How can a protein grip a site whose strands offer mostly small side chains and backbone? On this GrlR family regulatory protein from Alcaligenes, a binder must fit closely over glycine, alanine, valine and threonine while also accommodating nearby loops that mix polar and hydrophobic groups. The candidate is a helical minibinder of 91 residues. All structures and binding changes described here are computed predictions, unconfirmed by measurement.

Target sequence: MLDGFWTVSFSATTDMGAGVIAIQGGKATGGDSSFTYIGTITEDESGNFAGELKVDRHNNLLPAVIPGMDNYTLAISGRVSGASFEATGRVKGNESIQMTIKGKKVA

Starting binder: QRENVFKKFFELLIKLFGEFADELKDLFKENGLSAKEVRRIYNQAFVDITIAAVEKMLELFEGELTEEEVEEEVERAFRRLFRKVKRKLKQ

The two are predicted to dock like this:
């Protein structure tokens, strides 16, 4: 069940990061120290999910994790099992860029 | 209704983080930390304070605290964690 509050870790070929995301009723809101994540996610009865997250910068403290990209949309697909999920995100419009995302439920 | 409360406090955390993050920029430079190391520190701090804020929001939903009391507790927790980070960088 995706509804809940999650810590997330994500890795791409160039860097790694961590953040949080709250998911309720198919709506996702979250972020990290530099970016917000806002979007929609749909879960099926088997625990598979898919959706989109708009990633936008909210401060200029650090260089972008993906060089030159301050605003982008991730296409997300993954699977939730118990209090954990794993997912892949692909940058829309630049699909050679993808990341692995892992979540742990906090509440 | 709960979605609006989560969004409100998330925006507060982003605002507070931005205000204090400029203060840390010079300390990171002085200590020679790479952007990757700074990102790790900032993201861990953001995650930790967000978890604490969610715990206080649950008390709001149970009627144990007002919104103002939650805001005060979140800001106090943030300043405490931020001070810890500054102290660690100076070691």
């Amino acid at each position: 069940m995706l509804d809940g509050f999650w810590t997330v870790s994500f890795s791409a070929t160039t860097d790694m990061g961590a953040g949080v995301i709250a998911i309720q009723g198919g709506k996702a809101t979250g972020g990290d120290s530099s970016f917000t994540y806002i979007g929609t996610i749909t879960e099926d009865e088997s625990g598979n999910f898919a959706g989109e997250l708009k990633v936008d910068r909210h401060n200029n403290l650090l260089p972008a994790v993906i060089p030159g990209m301050d605003n982008y949309t991730l296409a997300i697909s993954g699977r939730v099992s118990g209090a954990s999920f794993e997912a892949t995100g692909r940058v829309k419009g630049n699909e050679s860029i993808q990341m692995t995302i892992k979540g742990k439920k906090v509440a | 209704q709960r979605e609006n409360v989560f969004k409100k406090f998330f925006e507060l955390l982003i605002k507070l983080f931005g205000e204090f993050a400029d203060e840390l920029k010079d300390l990171f430079k002085e200590n020679g930390l790479s952007a990757k190391e700074v990102r790790r520190i900032y993201n861990q701090a953001f995650v930790d304070i967000t978890i604490a804020a969610v715990e206080k929001m649950l008390e709001l939903f149970e009627g144990e605290l007002t919104e103002e009391e939650v805001e005060e507790e979140v800001e106090r927790a943030f300043r405490r964690l931020f001070r810890k980070v500054k102290r660690k960088l100076k070691q």

Each variant is built on the current lead, initially the starting binder, and compared with it. Edits always refer to the binder.

What does F6Y/D22E/N43D/V47P do? Binder Asn43 hydrogen-bonds to target Ser33, and binder Val47 covers target Thr7, Ala18, Gly19 and Val20; the other edited residues make no steady contact.

The predicted effect is strongly negative, and the binder cannot be placed reliably. Proline lacks the backbone NH that a helix needs, so distortion of helix 2 is a plausible cause, though not an isolated one.

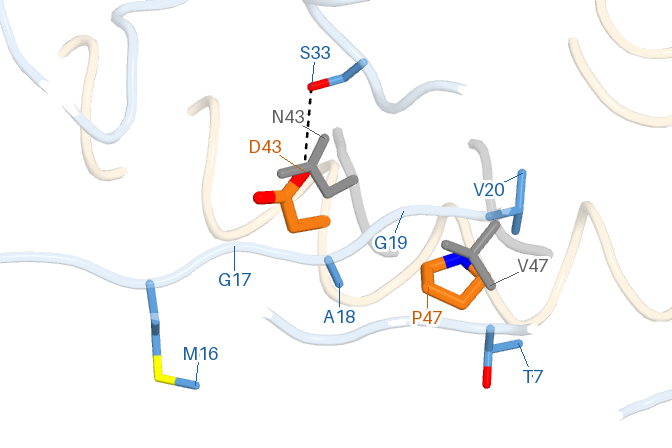
N43D and V47P, with old side chains gray, new ones orange and target residues, including Ala18, Val20 and Ser33, blue. These views use one predicted model apiece and draw its polar contacts as dashes; a bond that most other predictions lack is treated as absent in the text.

How does F17L/R39H/N43F/V47E fare? Besides binder Asn43 and Val47, it replaces Phe17, which touches target Ser33 and Leu61, and Arg39. That arginine forms a salt bridge with target Asp15, lies against Leu62 and Val65, and hydrogen-bonds to the Pro63 backbone.

Its predicted effect is strongly negative. No dependable complex emerges to explain why, but burying glutamate against a largely nonpolar strand could be costly, as could losing the hydrogen bonds.

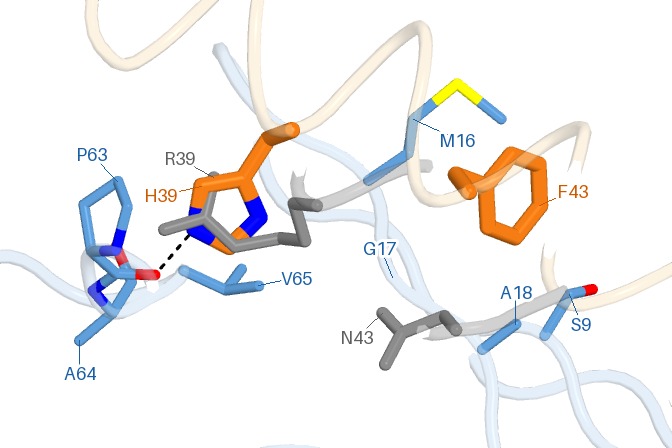
R39H and N43F near target Ala18, Pro63 and Val65.

What follows from E3Q/R39E/F46M/I51V, which reverses the charge at binder position 39? Binder Glu3 grazes target Gln24 and Lys27, Phe46 covers target Val20 and Gly31 through Ser33, and Ile51 meets target Thr7 and Val106.

A large negative effect is predicted, with no trustworthy binding arrangement. Glutamate might repel target Asp15, and methionine lacks a flat ring to lay over glycine, but the contributions cannot be separated.

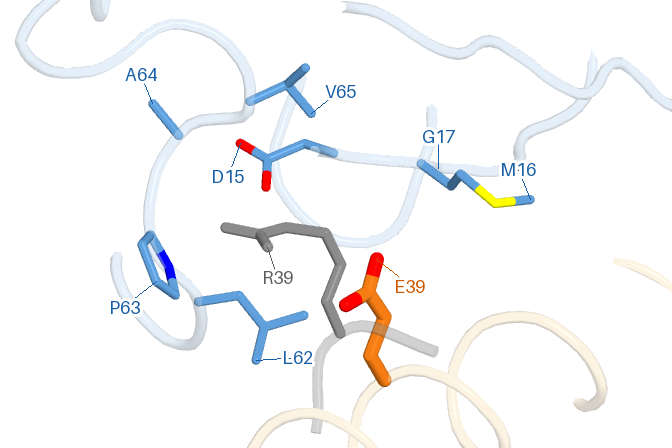
R39E beside target Asp15, Leu62 and Pro63.

What about E3V/T50S? Binder Glu3 sits in the opening loop, just reaching target Gln24 and Lys27, while Thr50 on helix 2 rests on target Phe5 and Val20.

The predicted effect is positive, and this variant becomes the current lead. Binder Val3 settles against target Gln24 and hydrogen-bonds to it through its own backbone; Ser50 keeps only target Val20. Better anchoring of the loop may be responsible, although neither edit is tested alone.

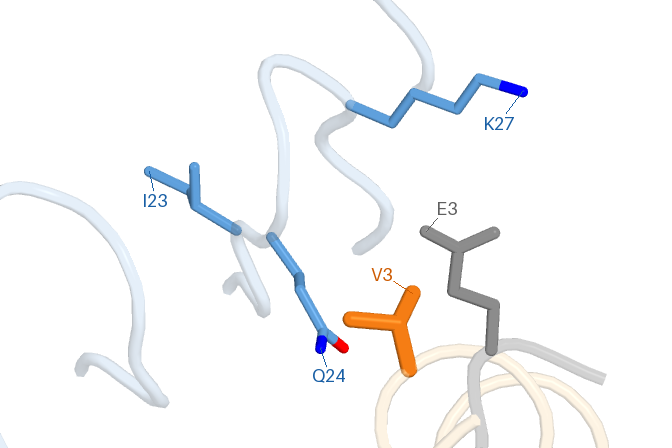
E3V with target Ile23, Gln24 and Lys27.

How does helix 2 respond to A35P/N43M/S50Y/I51L? In order, the old residues contact target Pro63; Ala18, Asp32 and Ser33; Val20; and Thr7 and Val106.

Here the predicted effect is negative. Binder Met43 lies against target Gly17, Ala18 and Leu62 without the Ser33 hydrogen bonds. Binder Pro35 only skims target Pro63, and Val38 loses target Leu62, while positions 50 and 51 keep their partners. The new nonpolar contacts may not repay the lost hydrogen bonding.

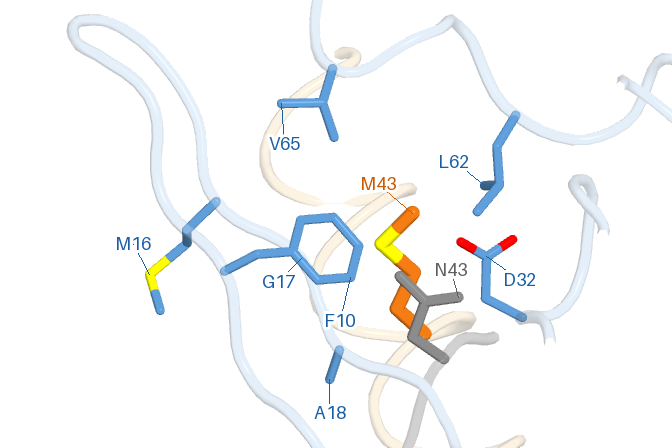
N43M among target Gly17, Ala18, Asp32 and Leu62.

What happens with R2T/K25H/A35F/R39W? Binder Arg2 brushes target Gln24, Lys25 brushes target Asn60 and Leu61, Ala35 meets target Pro63, and Arg39 links target Asp15 to the Pro63 loop.

The effect is predicted to be strongly negative. Binder Thr2 gains a hydrogen bond to target Gln24, and His25 and Phe35 stay by the target loop. Binder Trp39 retains target Leu62 and Val65 but makes neither the salt bridge nor the backbone hydrogen bond, suggesting that bulk cannot replace arginine's polar tip.

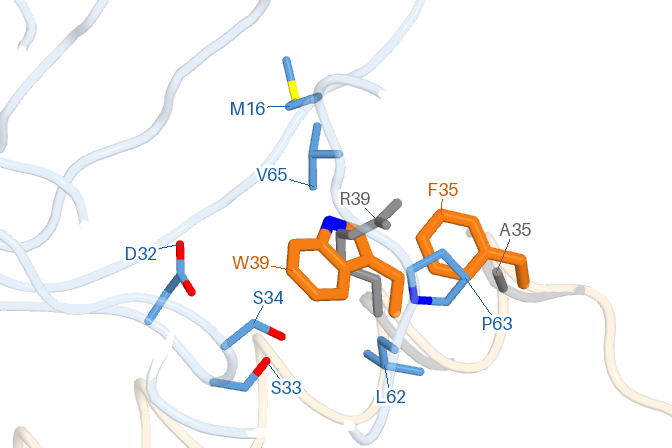
R39W and A35F near target Leu62, Pro63 and Val65.

Which way does I14F/K36R/R39E/F46L move the design? Along with binder Arg39 and Phe46, it replaces Ile14, which touches target His58, and Lys36, which contacts target Asp15 and hydrogen-bonds to the Thr14 backbone.

The prediction is strongly negative, and the binder's placement becomes uncertain. As before, glutamate at binder position 39 comes with loss of the ring at 46, so either or both could be responsible.

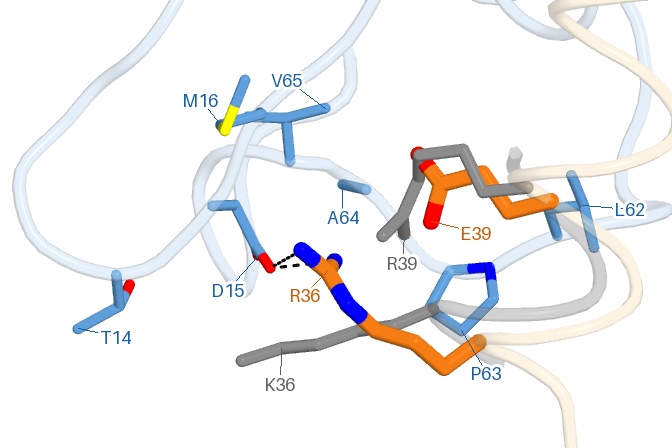
R39E and K36R beside target Thr14, Asp15 and Pro63.

What is the effect of R39D/Y42I? Binder Arg39 holds target Asp15 and the Pro63 loop, whereas Tyr42 only skirts target Ser33 and Leu62.

A negative effect is predicted. Binder Asp39 touches just target Pro63, and Ile42 meets target Leu61. Binder Ala35, Lys36 and Val38 all lose contacts, so a short acid that cannot span arginine's reach may loosen this end of helix 2.

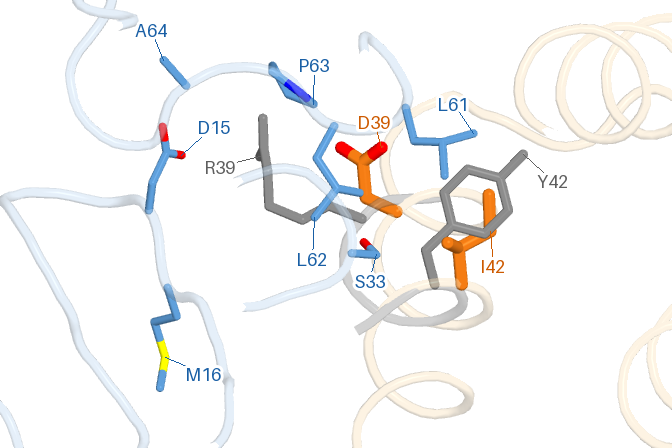
R39D and Y42I with target Asp15, Leu61 and Pro63.

How does the nonpolar pair I14M/R39I compare? It replaces the binder's isoleucine on target His58 and its arginine between target Asp15 and Pro63.

The predicted effect is large and negative. Binder Met14 adds target Thr36, and Ile39 rests on target Leu62 and Pro63 with no polar bonds. Binder Phe6 and Ala35 lose contacts, and Phe10 shifts partners. Hydrophobic contact alone appears insufficient at position 39, though the methionine may contribute.

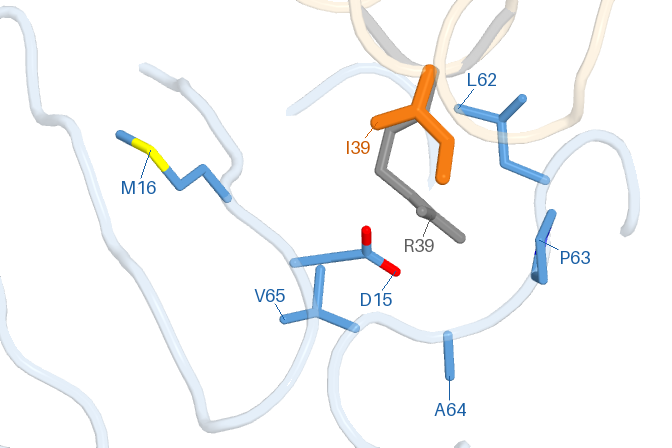
R39I near target Asp15, Leu62 and Pro63.

What comes of K25Y/A35N/V47I/V54Y? Binder Lys25 lightly touches target Asn60 and Leu61, Ala35 meets target Pro63, Val47 covers target Thr7 and Ala18 through Val20, and Val54 meets target Phe5.

The predicted effect is positive, and all four edits pass into the current lead. Binder Tyr25 lies against target Leu61, Asn35 reaches target Leu62 and Pro63, Ile47 keeps target Ala18 through Val20, and Tyr54 stays on target Phe5. Larger side chains may together fill the interface better. The gain comes despite binder Val3 and Lys36 losing their hydrogen bonds and Arg39 its salt bridge, so that bridge seems dispensable.

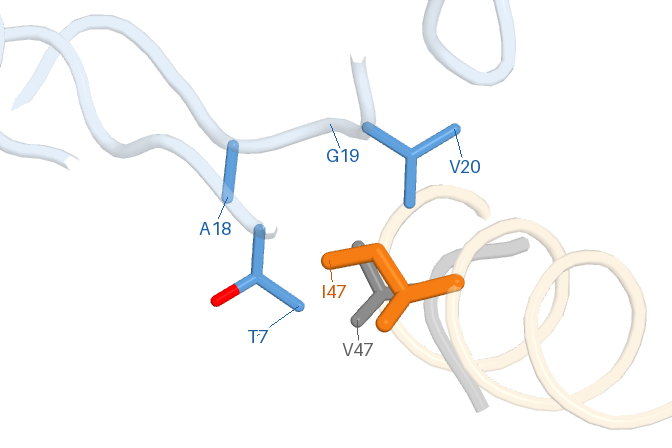
V47I over target Thr7, Ala18, Gly19 and Val20.

What does L58E do on its own? Binder Leu58 lies on helix 2 without a steady target partner.

The predicted effect is about neutral, and the edit is not kept. Glutamate makes no lasting contact either, which probably explains why its charge matters little.

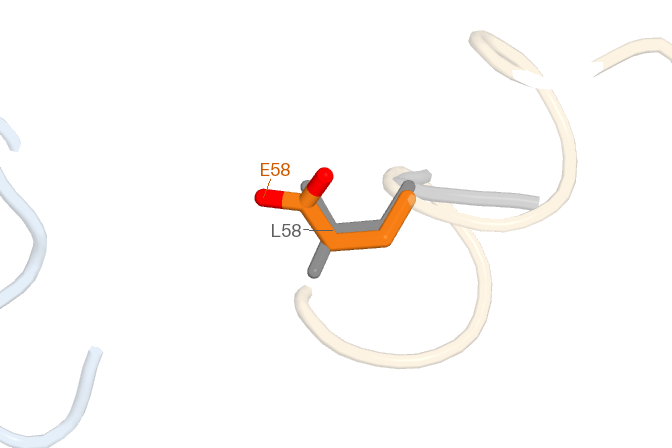
L58E, with no target residue close enough to be drawn.

Where does L16A/D22G/N43D/L81V leave the design? Binder Asn43 touches target Ala18 and hydrogen-bonds to target Ser33, Asp22 grazes target Leu61, and the binder's Leu16 and Leu81 have no steady target contact.

The effect is predicted to be roughly neutral, so the current lead stands. Binder Asp43 keeps the bonds to target Ser33 and adds one to the Ala18 backbone, perhaps offsetting repulsion from nearby target Asp32. This tolerance also points toward V47P as the trouble in the earlier variant containing N43D.

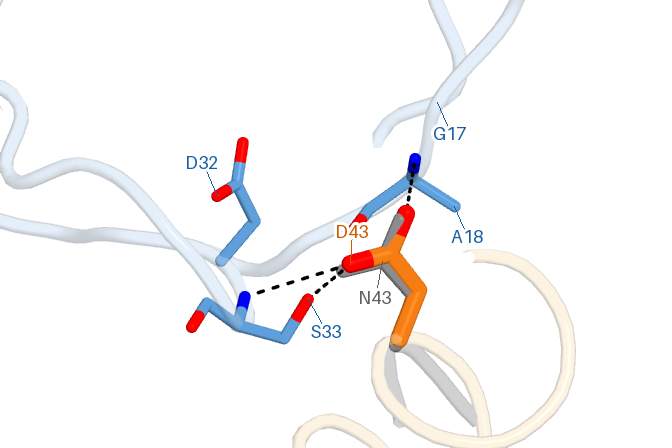
N43D among target Gly17, Ala18, Asp32 and Ser33.

What if isoleucine and asparagine trade places in I14N/N35I? Binder Ile14 rests on target His58, and Asn35 on target Leu62 and Pro63.

This exchange has a negative predicted effect. Binder Asn14 keeps target His58 and even hydrogen-bonds to it, while Ile35 retains its partners. The contacts do not explain the decline; asparagine's poorer fit to a helix or the cost of stripping away its water might.

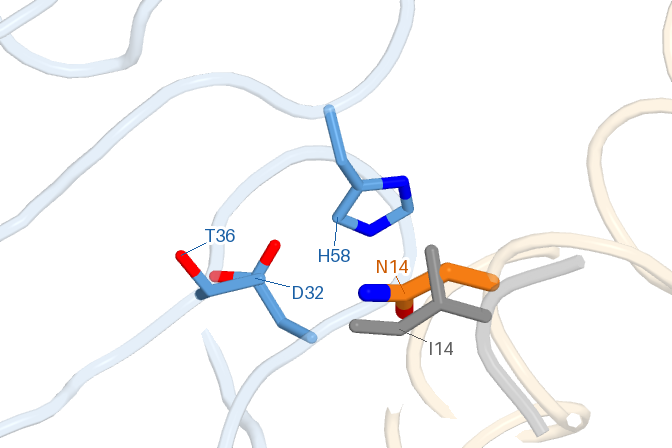
I14N beside target Asp32, Thr36 and His58.

How does R39Y/N43L turn out? Binder Arg39 lies along target Leu62 and Val65 and bonds to the Pro63 backbone, while binder Asn43 bonds to target Ser33.

The predicted effect is strongly negative. Binder Tyr39 keeps only target Leu62, Leu43 meets target Gly17 and Ala18, and Asn35 loses the target loop. Both edited positions give up their hydrogen bonds, which probably help to seat helix 2.

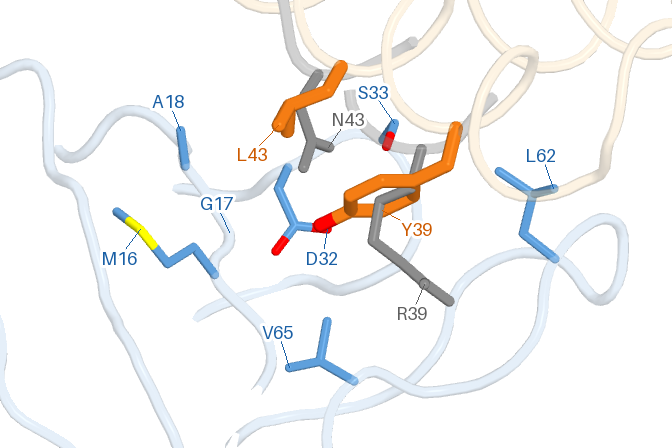
R39Y and N43L near target Ala18, Ser33 and Leu62.

What results from R39H/N43K/F46L/I47R? Alongside those same hydrogen-bonding residues, it replaces binder Phe46, over target Gly31 through Ser33, and binder Ile47, over target Ala18 through Val20.

A strongly negative effect is predicted, and no convincing complex forms. Long cationic side chains may fit poorly against this shallow surface, but too much changes to single out an edit.

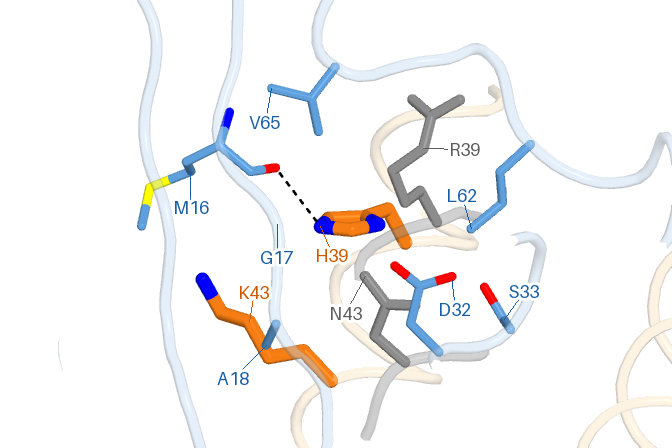
R39H and N43K with target Asp32, Ser33 and Leu62.

What does K7Q change? Binder Lys7, on helix 1, makes only glancing contact with target Thr29.

Its predicted effect is positive, making this variant the current lead. Binder Gln7 rests against target Thr29 and hydrogen-bonds to the backbone of target Ala22 and Lys27. The gain belongs to this edit, probably because an amide can both donate and accept hydrogen bonds, whereas lysine's ammonium group only donates.

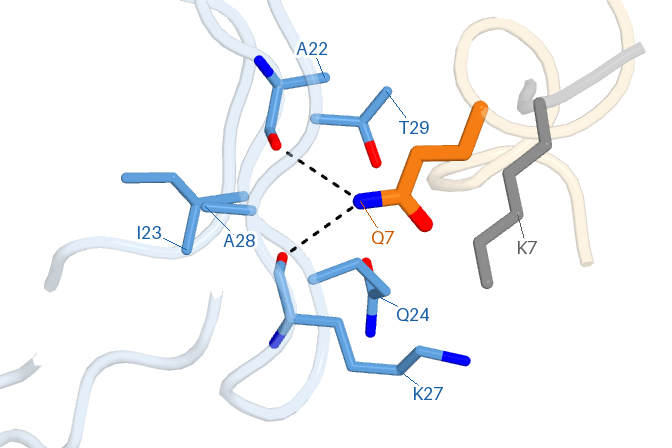
K7Q beside target Ala22, Lys27 and Thr29.

How does F10L compare? Binder Phe10 extends from helix 1 across target Thr29, Gly30 and Thr36.

The predicted effect comes out negative. Binder Leu10 reaches only target Gly30, and Gln7 exchanges its bonds to the target backbone for one to target Thr29. The broad ring seems both to cover the strand and to keep the nearby glutamine in position.

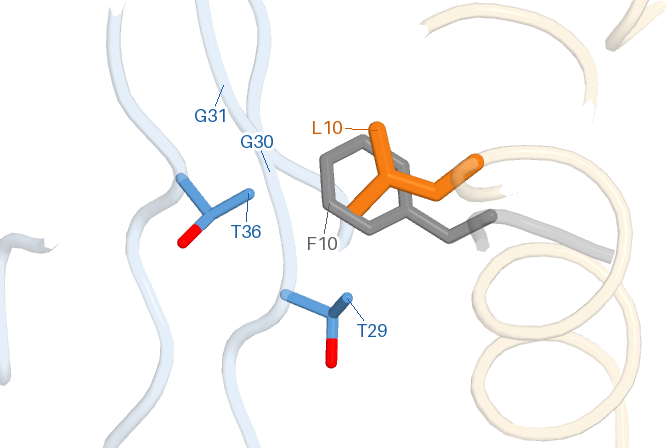
F10L over target Thr29, Gly30, Gly31 and Thr36.

What does Q1Y/N4Y/F6W/F17S bring? Binder Gln1 and Asn4 brush target Gln24, Phe6 meets target Phe5 and Ala22, and Phe17 rests on target Ser33.

The effect is strongly negative in the prediction. Neither tyrosine finds a steady partner, binder Trp6 keeps the old contacts, and Ser17 only skims the target. Binder Gln7 loses its bonds to the target backbone. Extra bulk at position 6 or the missing ring at 17 may shift helix 1.

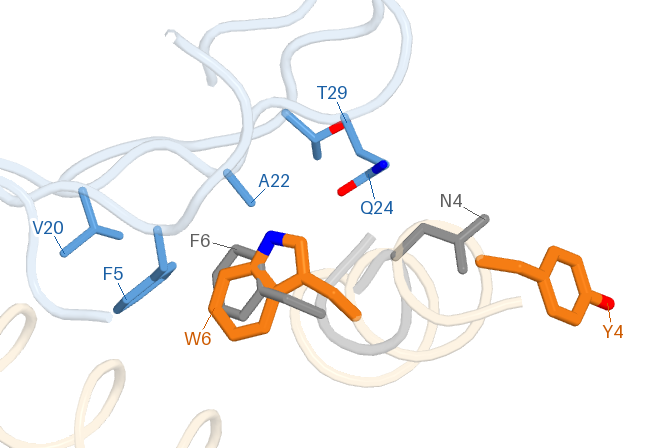
F6W and N4Y near target Phe5, Ala22 and Gln24.

The best design overall carries E3V/K7Q/K25Y/A35N/V47I/T50S/V54Y. Its interface is modelled with confidence, and the predicted effect relative to the start is strongly positive.

Final binder: QRVNVFQKFFELLIKLFGEFADELYDLFKENGLSNKEVRRIYNQAFIDISIAAYEKMLELFEGELTEEEVEEEVERAFRRLFRKVKRKLKQ

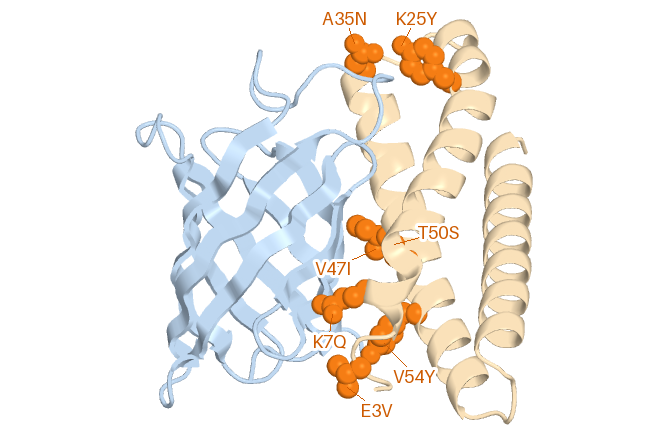
The whole final complex, with the target pale blue, the binder pale orange and side chains that differ from the start as orange spheres.

The predictions favor two helices that lay nonpolar side chains over the target's small strand residues and hydrogen-bond to its backbone. On helix 1, single edits support glutamine at binder position 7, for the backbone of target Ala22 and Lys27, and phenylalanine at 10, over target Gly30. Binder Phe6, Ile14 and Phe17 complete that face.

On helix 2, the predictions favor binder Arg39, which in the final model lies along target Leu62 and Val65 and hydrogen-bonds to target Ser34 and the Pro63 backbone. Every variant replacing it fares worse, although none changes it alone. Binder position 43 suits a short hydrogen-bonding partner for target Ser33, either asparagine or apparently aspartate, while binder Phe46 and a branched hydrophobic residue at 47 cover the strands. Tyrosines at binder positions 25 and 54, against target Leu61 and Phe5, are supported only as part of a group, as are binder Val3, Asn35, Ile47 and Ser50.

The predictions disfavor shrinking the ring at binder position 10 and, on the weaker evidence of combined edits, removing the rings at 17 or 46, placing proline or a charge at 47, and trading the hydrogen bonds at 39 and 43 for hydrophobic bulk.